Interviewer: The target is a transglutaminase-like superfamily protein, possibly just one domain of it: MAPEISERIKLFKMVRDIPYYIAVNEGEQGYECVTKPEMLSKLLRATGLKTRDIVCYFKWEDLSLPKKLLKISHDNPETHGYIEVFIPETNKWVKVDPNWDSRIDHPKIPIAEWDGLTDTKLAVIPIKTLSPEESTAFNSQDVGDEREKYMERNLQFFKALNKWLRSIRKPI

The starting binder is a nanobody, numbered sequentially rather than by an antibody scheme: DVQLQESGGGLVQAGGSLRLSCAASGSSVFTILSGWWRQAPGKEREFVARIFIDGDAVLADSVKGRFTISIDSAENTLALQMNRLKPEDTAVYYCFAADFYDYWGQGTQVTVSS

Predicted structure:
Amino acid sequence: MAPEISERIKLFKMVRDIPYYIAVNEGEQGYECVTKPEMLSKLLRATGLKTRDIVCYFKWEDLSLPKKLLKISHDNPETHGYIEVFIPETNKWVKVDPNWDSRIDHPKIPIAEWDGLTDTKLAVIPIKTLSPEESTAFNSQDVGDEREKYMERNLQFFKALNKWLRSIRKPI
Amino acid sequence: DVQLQESGGGLVQAGGSLRLSCAASGSSVFTILSGWWRQAPGKEREFVARIFIDGDAVLADSVKGRFTISIDSAENTLALQMNRLKPEDTAVYYCFAADFYDYWGQGTQVTVSS
Repeated sequence: MAPEISERIKLFKMVRDIPYYIAVNEGEQGYECVTKPEMLSKLLRATGLKTRDIVCYFKWEDLSLPKKLLKISHDNPETHGYIEVFIPETNKWVKVDPNWDSRIDHPKIPIAEWDGLTDTKLAVIPIKTLSPEESTAFNSQDVGDEREKYMERNLQFFKALNKWLRSIRKPI
Repeated sequence: DVQLQESGGGLVQAGGSLRLSCAASGSSVFTILSGWWRQAPGKEREFVARIFIDGDAVLADSVKGRFTISIDSAENTLALQMNRLKPEDTAVYYCFAADFYDYWGQGTQVTVSS
């Protein structure tokens, strides 16, 4: 039996509204485009829904971020993760992207709402989207030392992004 | 690492009651969504009940009115109260908890005799 639509929306909001945060310190827990979709996938699967991973490529410059932030060195293009959810009522896979939290108070940050049945907005503007099979393969790679190098290249950008997001959030 | 352990299973006559408990070792893992699934021999695993940390619960139609699910956050336990048991409730019952990680117990046998 498929979960009620209200339950799907509740789980989405619970994950979406964890403040978006890229871990920048050793051992720190992040809540961003890898972690949040993974968490939502597990929660929705626990209710009996099918999900699959989607990886896409995007450019930070295509987002409405402050110019000063974009001048800080960062990877381009970058990868972004979201999920697709199979909707029994319509027999379709729909895009579900829980990444930007709703406390972010900025008119050009695409905060997703989900009706439990159709696509959400995506957090980024994809320039290339991997197939579900390619996305699974991408997420299964052993990145080893490449993760540390990736973090070193992007560290100051992620710190600045986290700081900017914090400064524009509505109070609890 | 965190382990889930079920208890309270066993043999009971039809019409009877059992209370299943699921304890988490170490850290609390009943933080978002937790619940119970069951599997009878030769059948697919079947949803029984799930509960959000705020107390909202969903029960399978086959057990509504007979089963109750609850979380005791202080004891770090998940419970399933099963009343008016029927032979068709006979199954291995598995607890689960989901947040960033999936946690599943090893299962506990419930057998309901006629």

How does it sit?

Designer: All structures and binding effects here are computed, not measured. The nanobody lies against a mostly helical surface. From CDR1, I32 and L33 cover the target's hydrophobic L11, M14, M39 and L43. In CDR2, F52 rests on the target's E7, K10, L11 and M14, while R50, D54 and D56 form salt bridges. CDR3 reaches the target's T35, K42, L43 and A46.

Interviewer: Binder L33 touches target L11 and L43. What does L33V do?

Designer: Computed binding goes down sharply, and the mutant has no reliable placement. Valine may be too short to fill leucine's space.

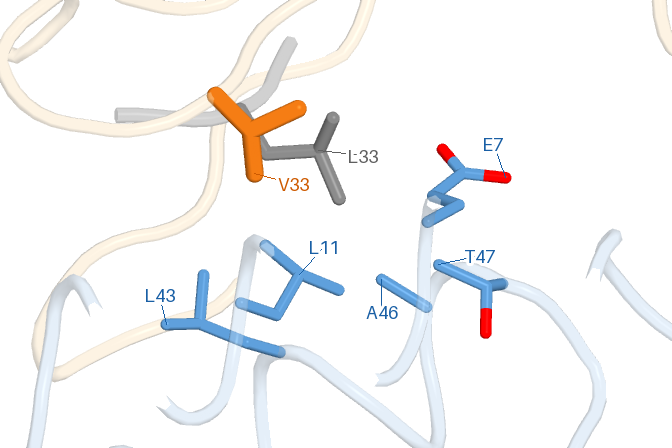
L33V near target L11 and L43, with the old side chain gray, the new one orange and target residues blue. Dashes in these pictures mark polar contacts in a single prediction; some don't hold up in repeat predictions, and the text doesn't count them.

Interviewer: And V58A, where the CDR2 valine only grazes target E7?

Designer: It is predicted to be very harmful, with no dependable binding mode. So faint a contact doesn't explain that.

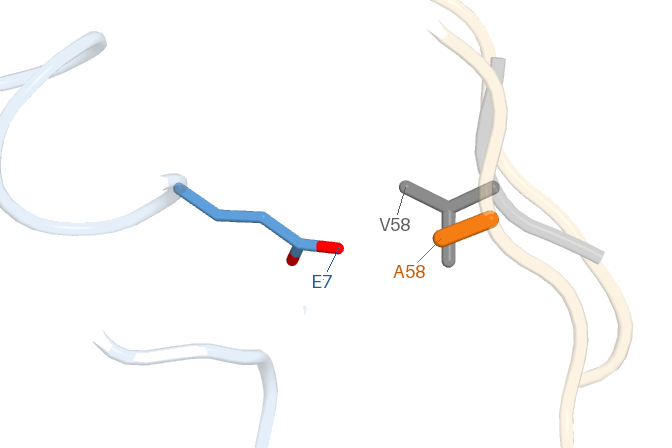
V58A beside target E7.

Interviewer: I32 lies against target M14, M39 and L43. What about I32F?

Designer: Expect a much weaker binder. The model cannot settle on a complex, perhaps because a rigid ring crowds that patch.

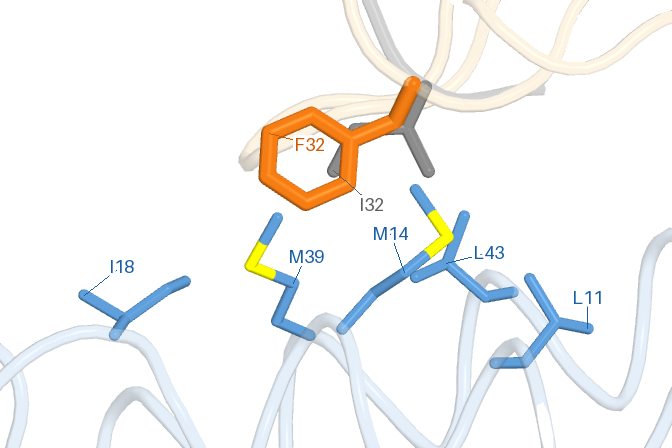
I32F among target M14, M39 and L43.

Interviewer: D54 forms a salt bridge with target K10. How does D54E fare?

Designer: Computed binding goes down, and the docking becomes uncertain. The charge is the same, so the extra carbon may misplace the carboxylate.

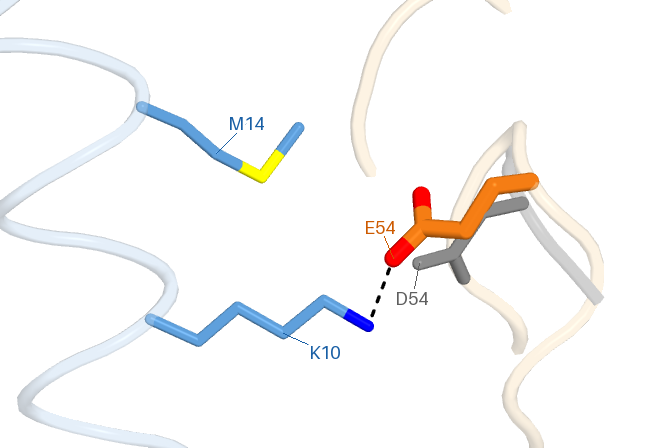
D54E with target K10 and M14.

Interviewer: What about F52W, at the ring touching target E7, K10, L11 and M14?

Designer: The prediction is a far weaker binder with no clear orientation. Tryptophan is probably too broad for this well-surrounded spot.

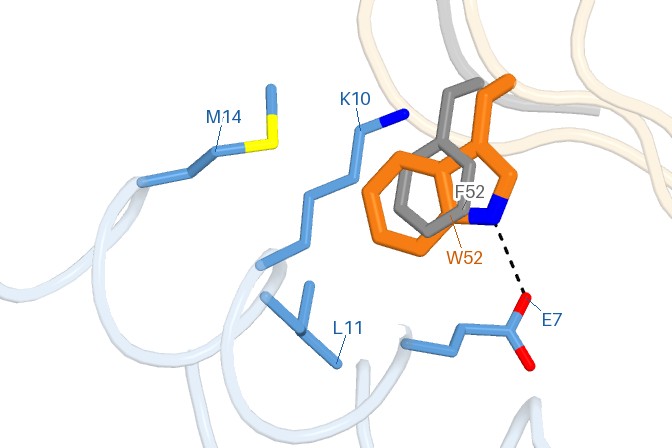
F52W against target E7, K10, L11 and M14.

Interviewer: Back at the isoleucine on target M14, M39 and L43, what does I32L do?

Designer: It is predicted to be harmful, leaving no trustworthy pose. Leucine has the same volume but branches farther out, so shape seems to matter.

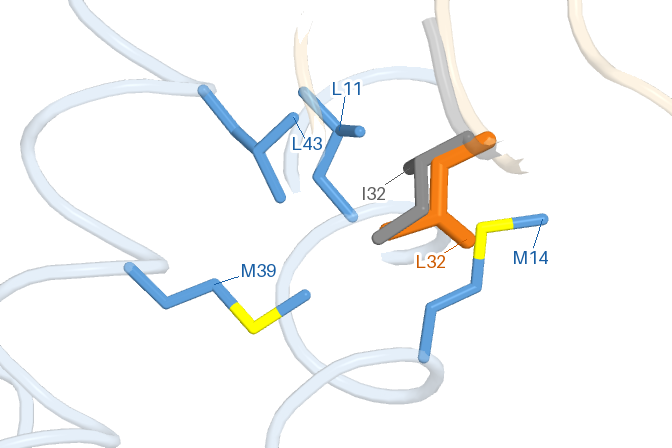
I32L near target M14, M39 and L43.

Interviewer: R50 pairs with target E7 and touches T47. And R50K?

Designer: Computed binding drops steeply, and no convincing complex emerges. Lysine keeps the charge but lacks arginine's reach and its flat group of hydrogen-bond donors, which may be needed here.

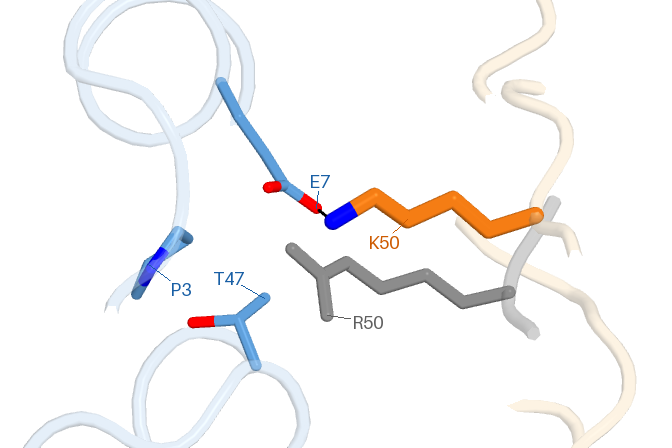
R50K with target E7 and T47.

Interviewer: What if that arginine by E7 and T47 changes to tyrosine, R50Y?

Designer: That mutant is expected to bind far more weakly, again without a settled position. A neutral ring cannot make the salt bridge and may fit poorly.

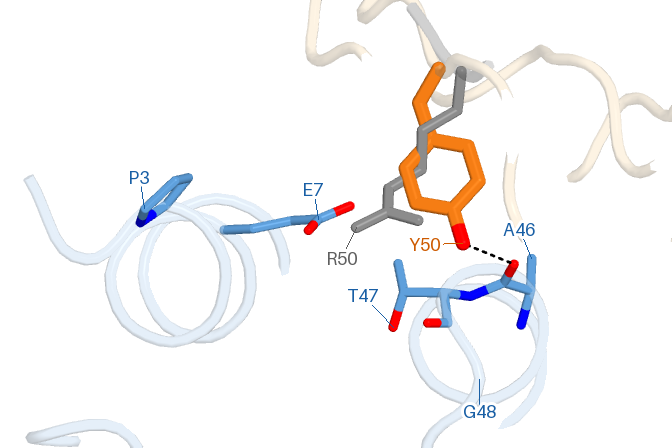
R50Y near target E7 and T47.

Interviewer: In CDR3, F100 leans on target T35. What does F100P do?

Designer: It is predicted to be strongly harmful, and the placement is unreliable. Proline offers little reach and restricts the backbone, possibly distorting the loop.

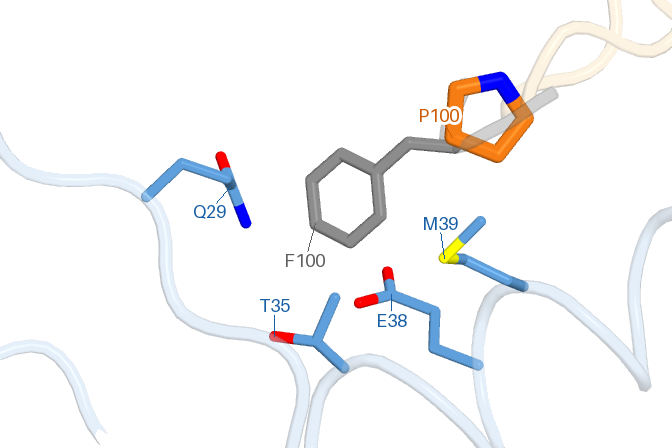
F100P near target T35 and M39.

Interviewer: And L33Y, at the leucine contacting target L11 and L43?

Designer: Computed binding goes far down, with no credible arrangement. Since valine also fares badly, the site seems to suit a medium-sized aliphatic group.

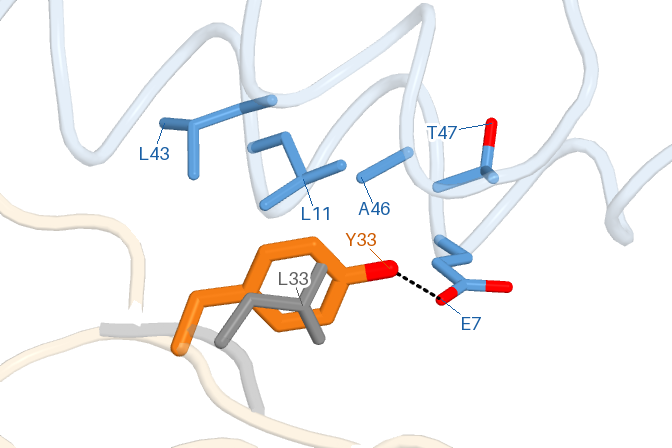
L33Y beside target L11 and L43.

Interviewer: How about F100L, replacing the ring on target T35?

Designer: This is expected to be a stronger binder, and it becomes the current lead. L100 keeps T35 and adds target Q29. A flexible hydrophobic side chain may settle here more easily than a ring.

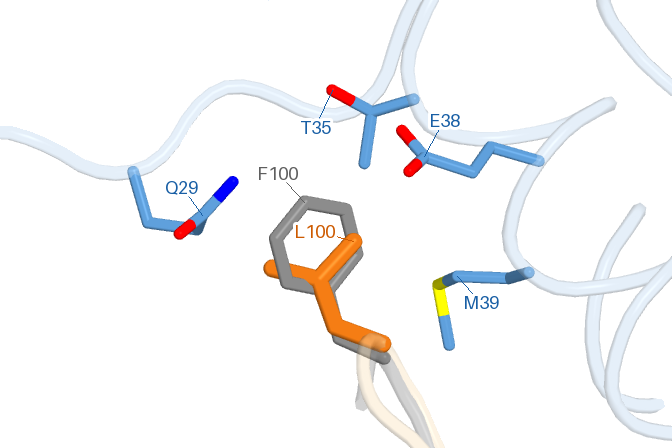
F100L with target Q29 and T35.

Interviewer: On that lead, what does D54Y do to the partner of target K10?

Designer: The change is predicted to be very harmful, and the pose is left in doubt. It removes the charge and adds bulk. Taken with D54E, that suggests a short acid fits best.

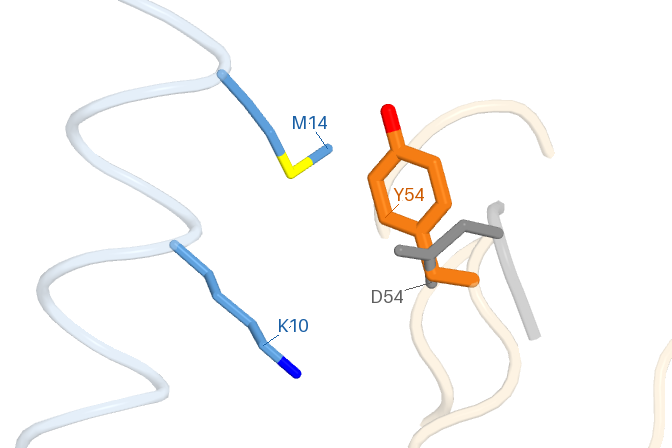
D54Y near target K10 and M14.

Interviewer: I32 still meets target M14, M39 and L43. What does I32L do alongside L100?

Designer: Computed binding falls, this time by a lot, with no reliable docking. The preference for isoleucine's shape apparently holds in both backgrounds.

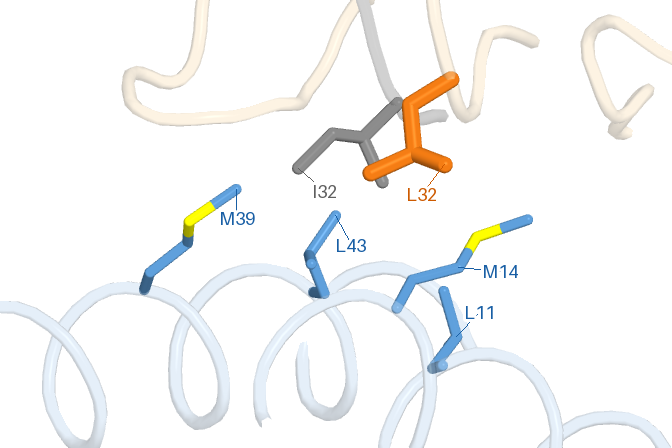
I32L among target M14, M39 and L43.

Interviewer: Binder D102 rests against target K42. And D102W?

Designer: A weaker binder is expected. Tryptophan touches K42 and also target R45 and A46, but the wider contact probably doesn't make up for losing a negative charge near basic residues.

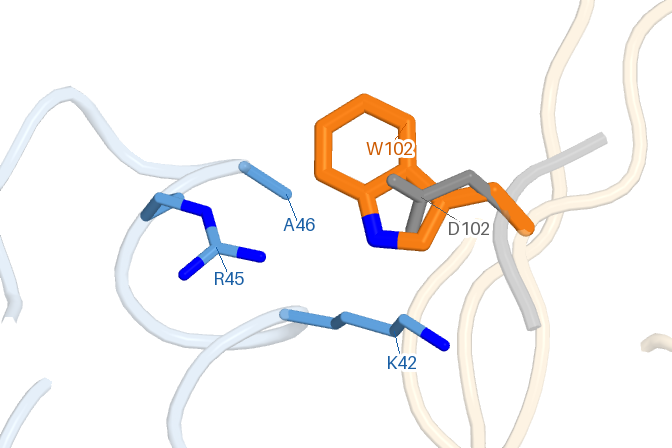
D102W with target K42, R45 and A46.

Interviewer: Binder D99 just brushes target M39 and L43. What about D99G?

Designer: Computed binding goes up greatly, so this is now the current lead. G99 brushes the same residues, and binder L33 loses its contact with L43. The contacts don't explain the gain. Glycine may relax the loop, or spare a charge from sitting beside a hydrophobic surface.

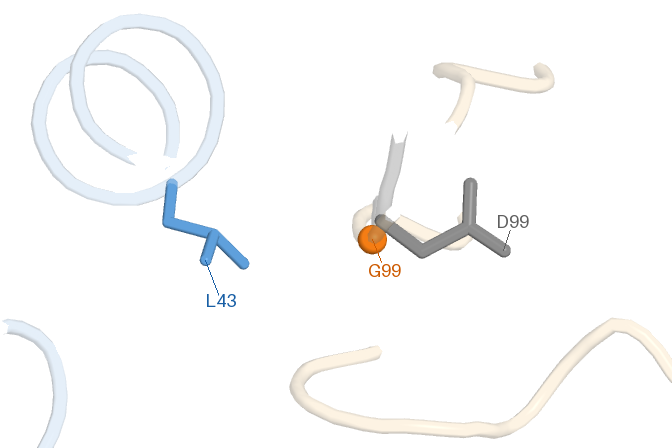
D99G near target L43.

Interviewer: In this lead, A98 only lightly touches target L43 and A46. What does A98V do?

Designer: It is predicted to be helpful and joins L100 and G99 in the current lead. V98 sits against target K42 and L43, likely filling space that alanine leaves open. Binder L33 regains L43 and D102 forms a salt bridge with K42, though binder F96 loses target A46.

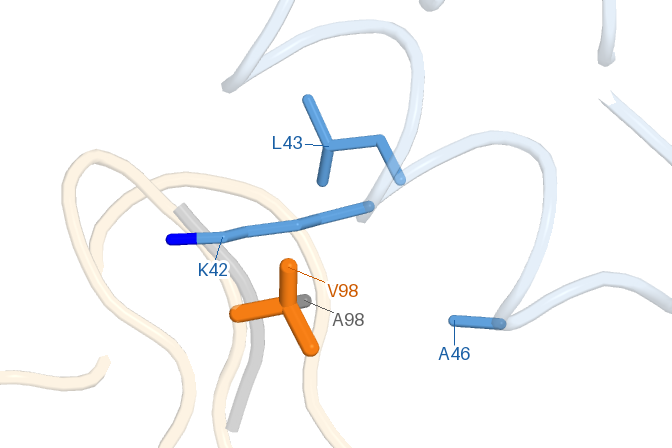
A98V with target K42, L43 and A46.

Interviewer: L33 now rests on target L43. How does L33V fare here?

Designer: The mutant is expected to bind much more weakly. V33 still touches L43, so the contacts alone don't account for it, but the shorter side chain may fit less snugly.

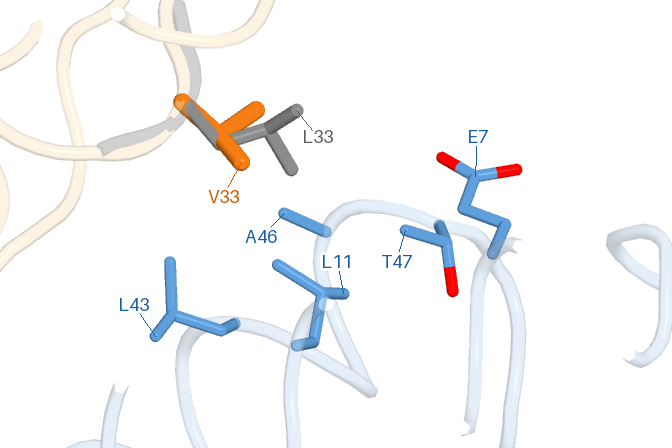
L33V near target L11 and L43.

Interviewer: R50 still bridges to target E7 and touches T47. What about R50N?

Designer: Computed binding goes down. N50 makes a hydrogen bond to E7 in place of the salt bridge. Binder L33 shifts from L43 to L11, and binder W37 gains contact with target T47 and a hydrogen bond to the backbone of A46. Those gains apparently don't replace arginine's combination of charge and shape.

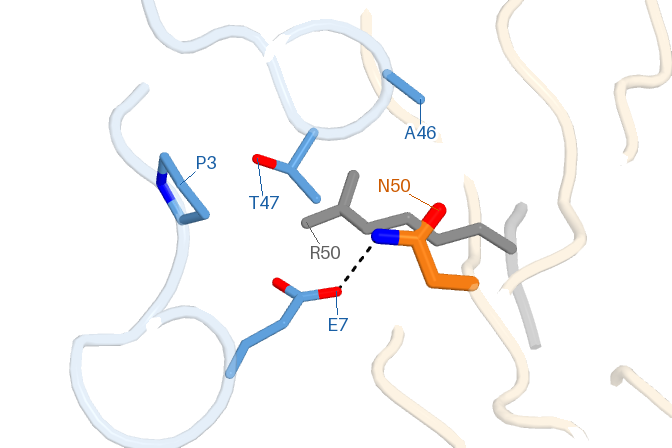
R50N with target E7, A46 and T47.

Interviewer: Which design comes out best overall?

Designer: A98V+D99G+F100L, expected to be a far stronger binder than the start, with a confidently modelled interface: DVQLQESGGGLVQAGGSLRLSCAASGSSVFTILSGWWRQAPGKEREFVARIFIDGDAVLADSVKGRFTISIDSAENTLALQMNRLKPEDTAVYYCFAVGLYDYWGQGTQVTVSS

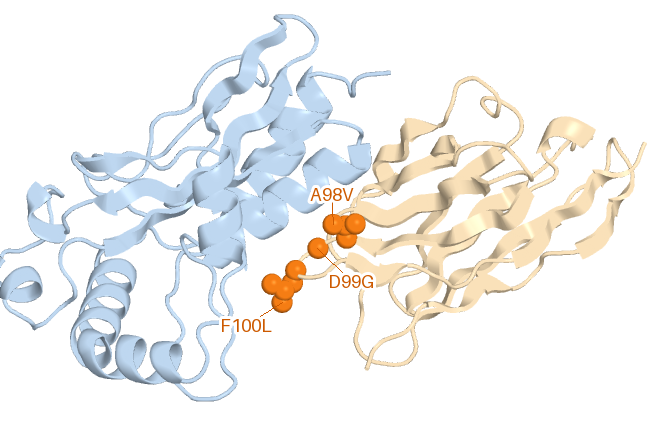
The whole final complex, with the target pale blue, the binder pale orange and side chains that differ from the start as orange spheres.

Interviewer: What does this target want from a binder?

Designer: The predictions favor closely fitted hydrophobic side chains ringed by complementary charges. Binder I32 covers target M14 and L43, L33 meets L43, and F52 lies over E7, K10, L11 and M14. Around them, arginine at binder position 50 pairs with target E7, aspartates at 54 and 56 pair with K10, and aspartate at 102 pairs with K42.

The predicted gains all come from CDR3: valine at 98 against target K42 and L43, glycine at 99, and leucine at 100, which ends up against target Q29 and M39.

The predictions argue against larger aromatics at binder positions 32, 33 and 52, proline at 100, shortening L33 or V58, and giving up the charged partners of E7, K10 and K42. Even conservative changes such as I32L, R50K and D54E lower computed binding, so shape appears to matter as well as chemical class.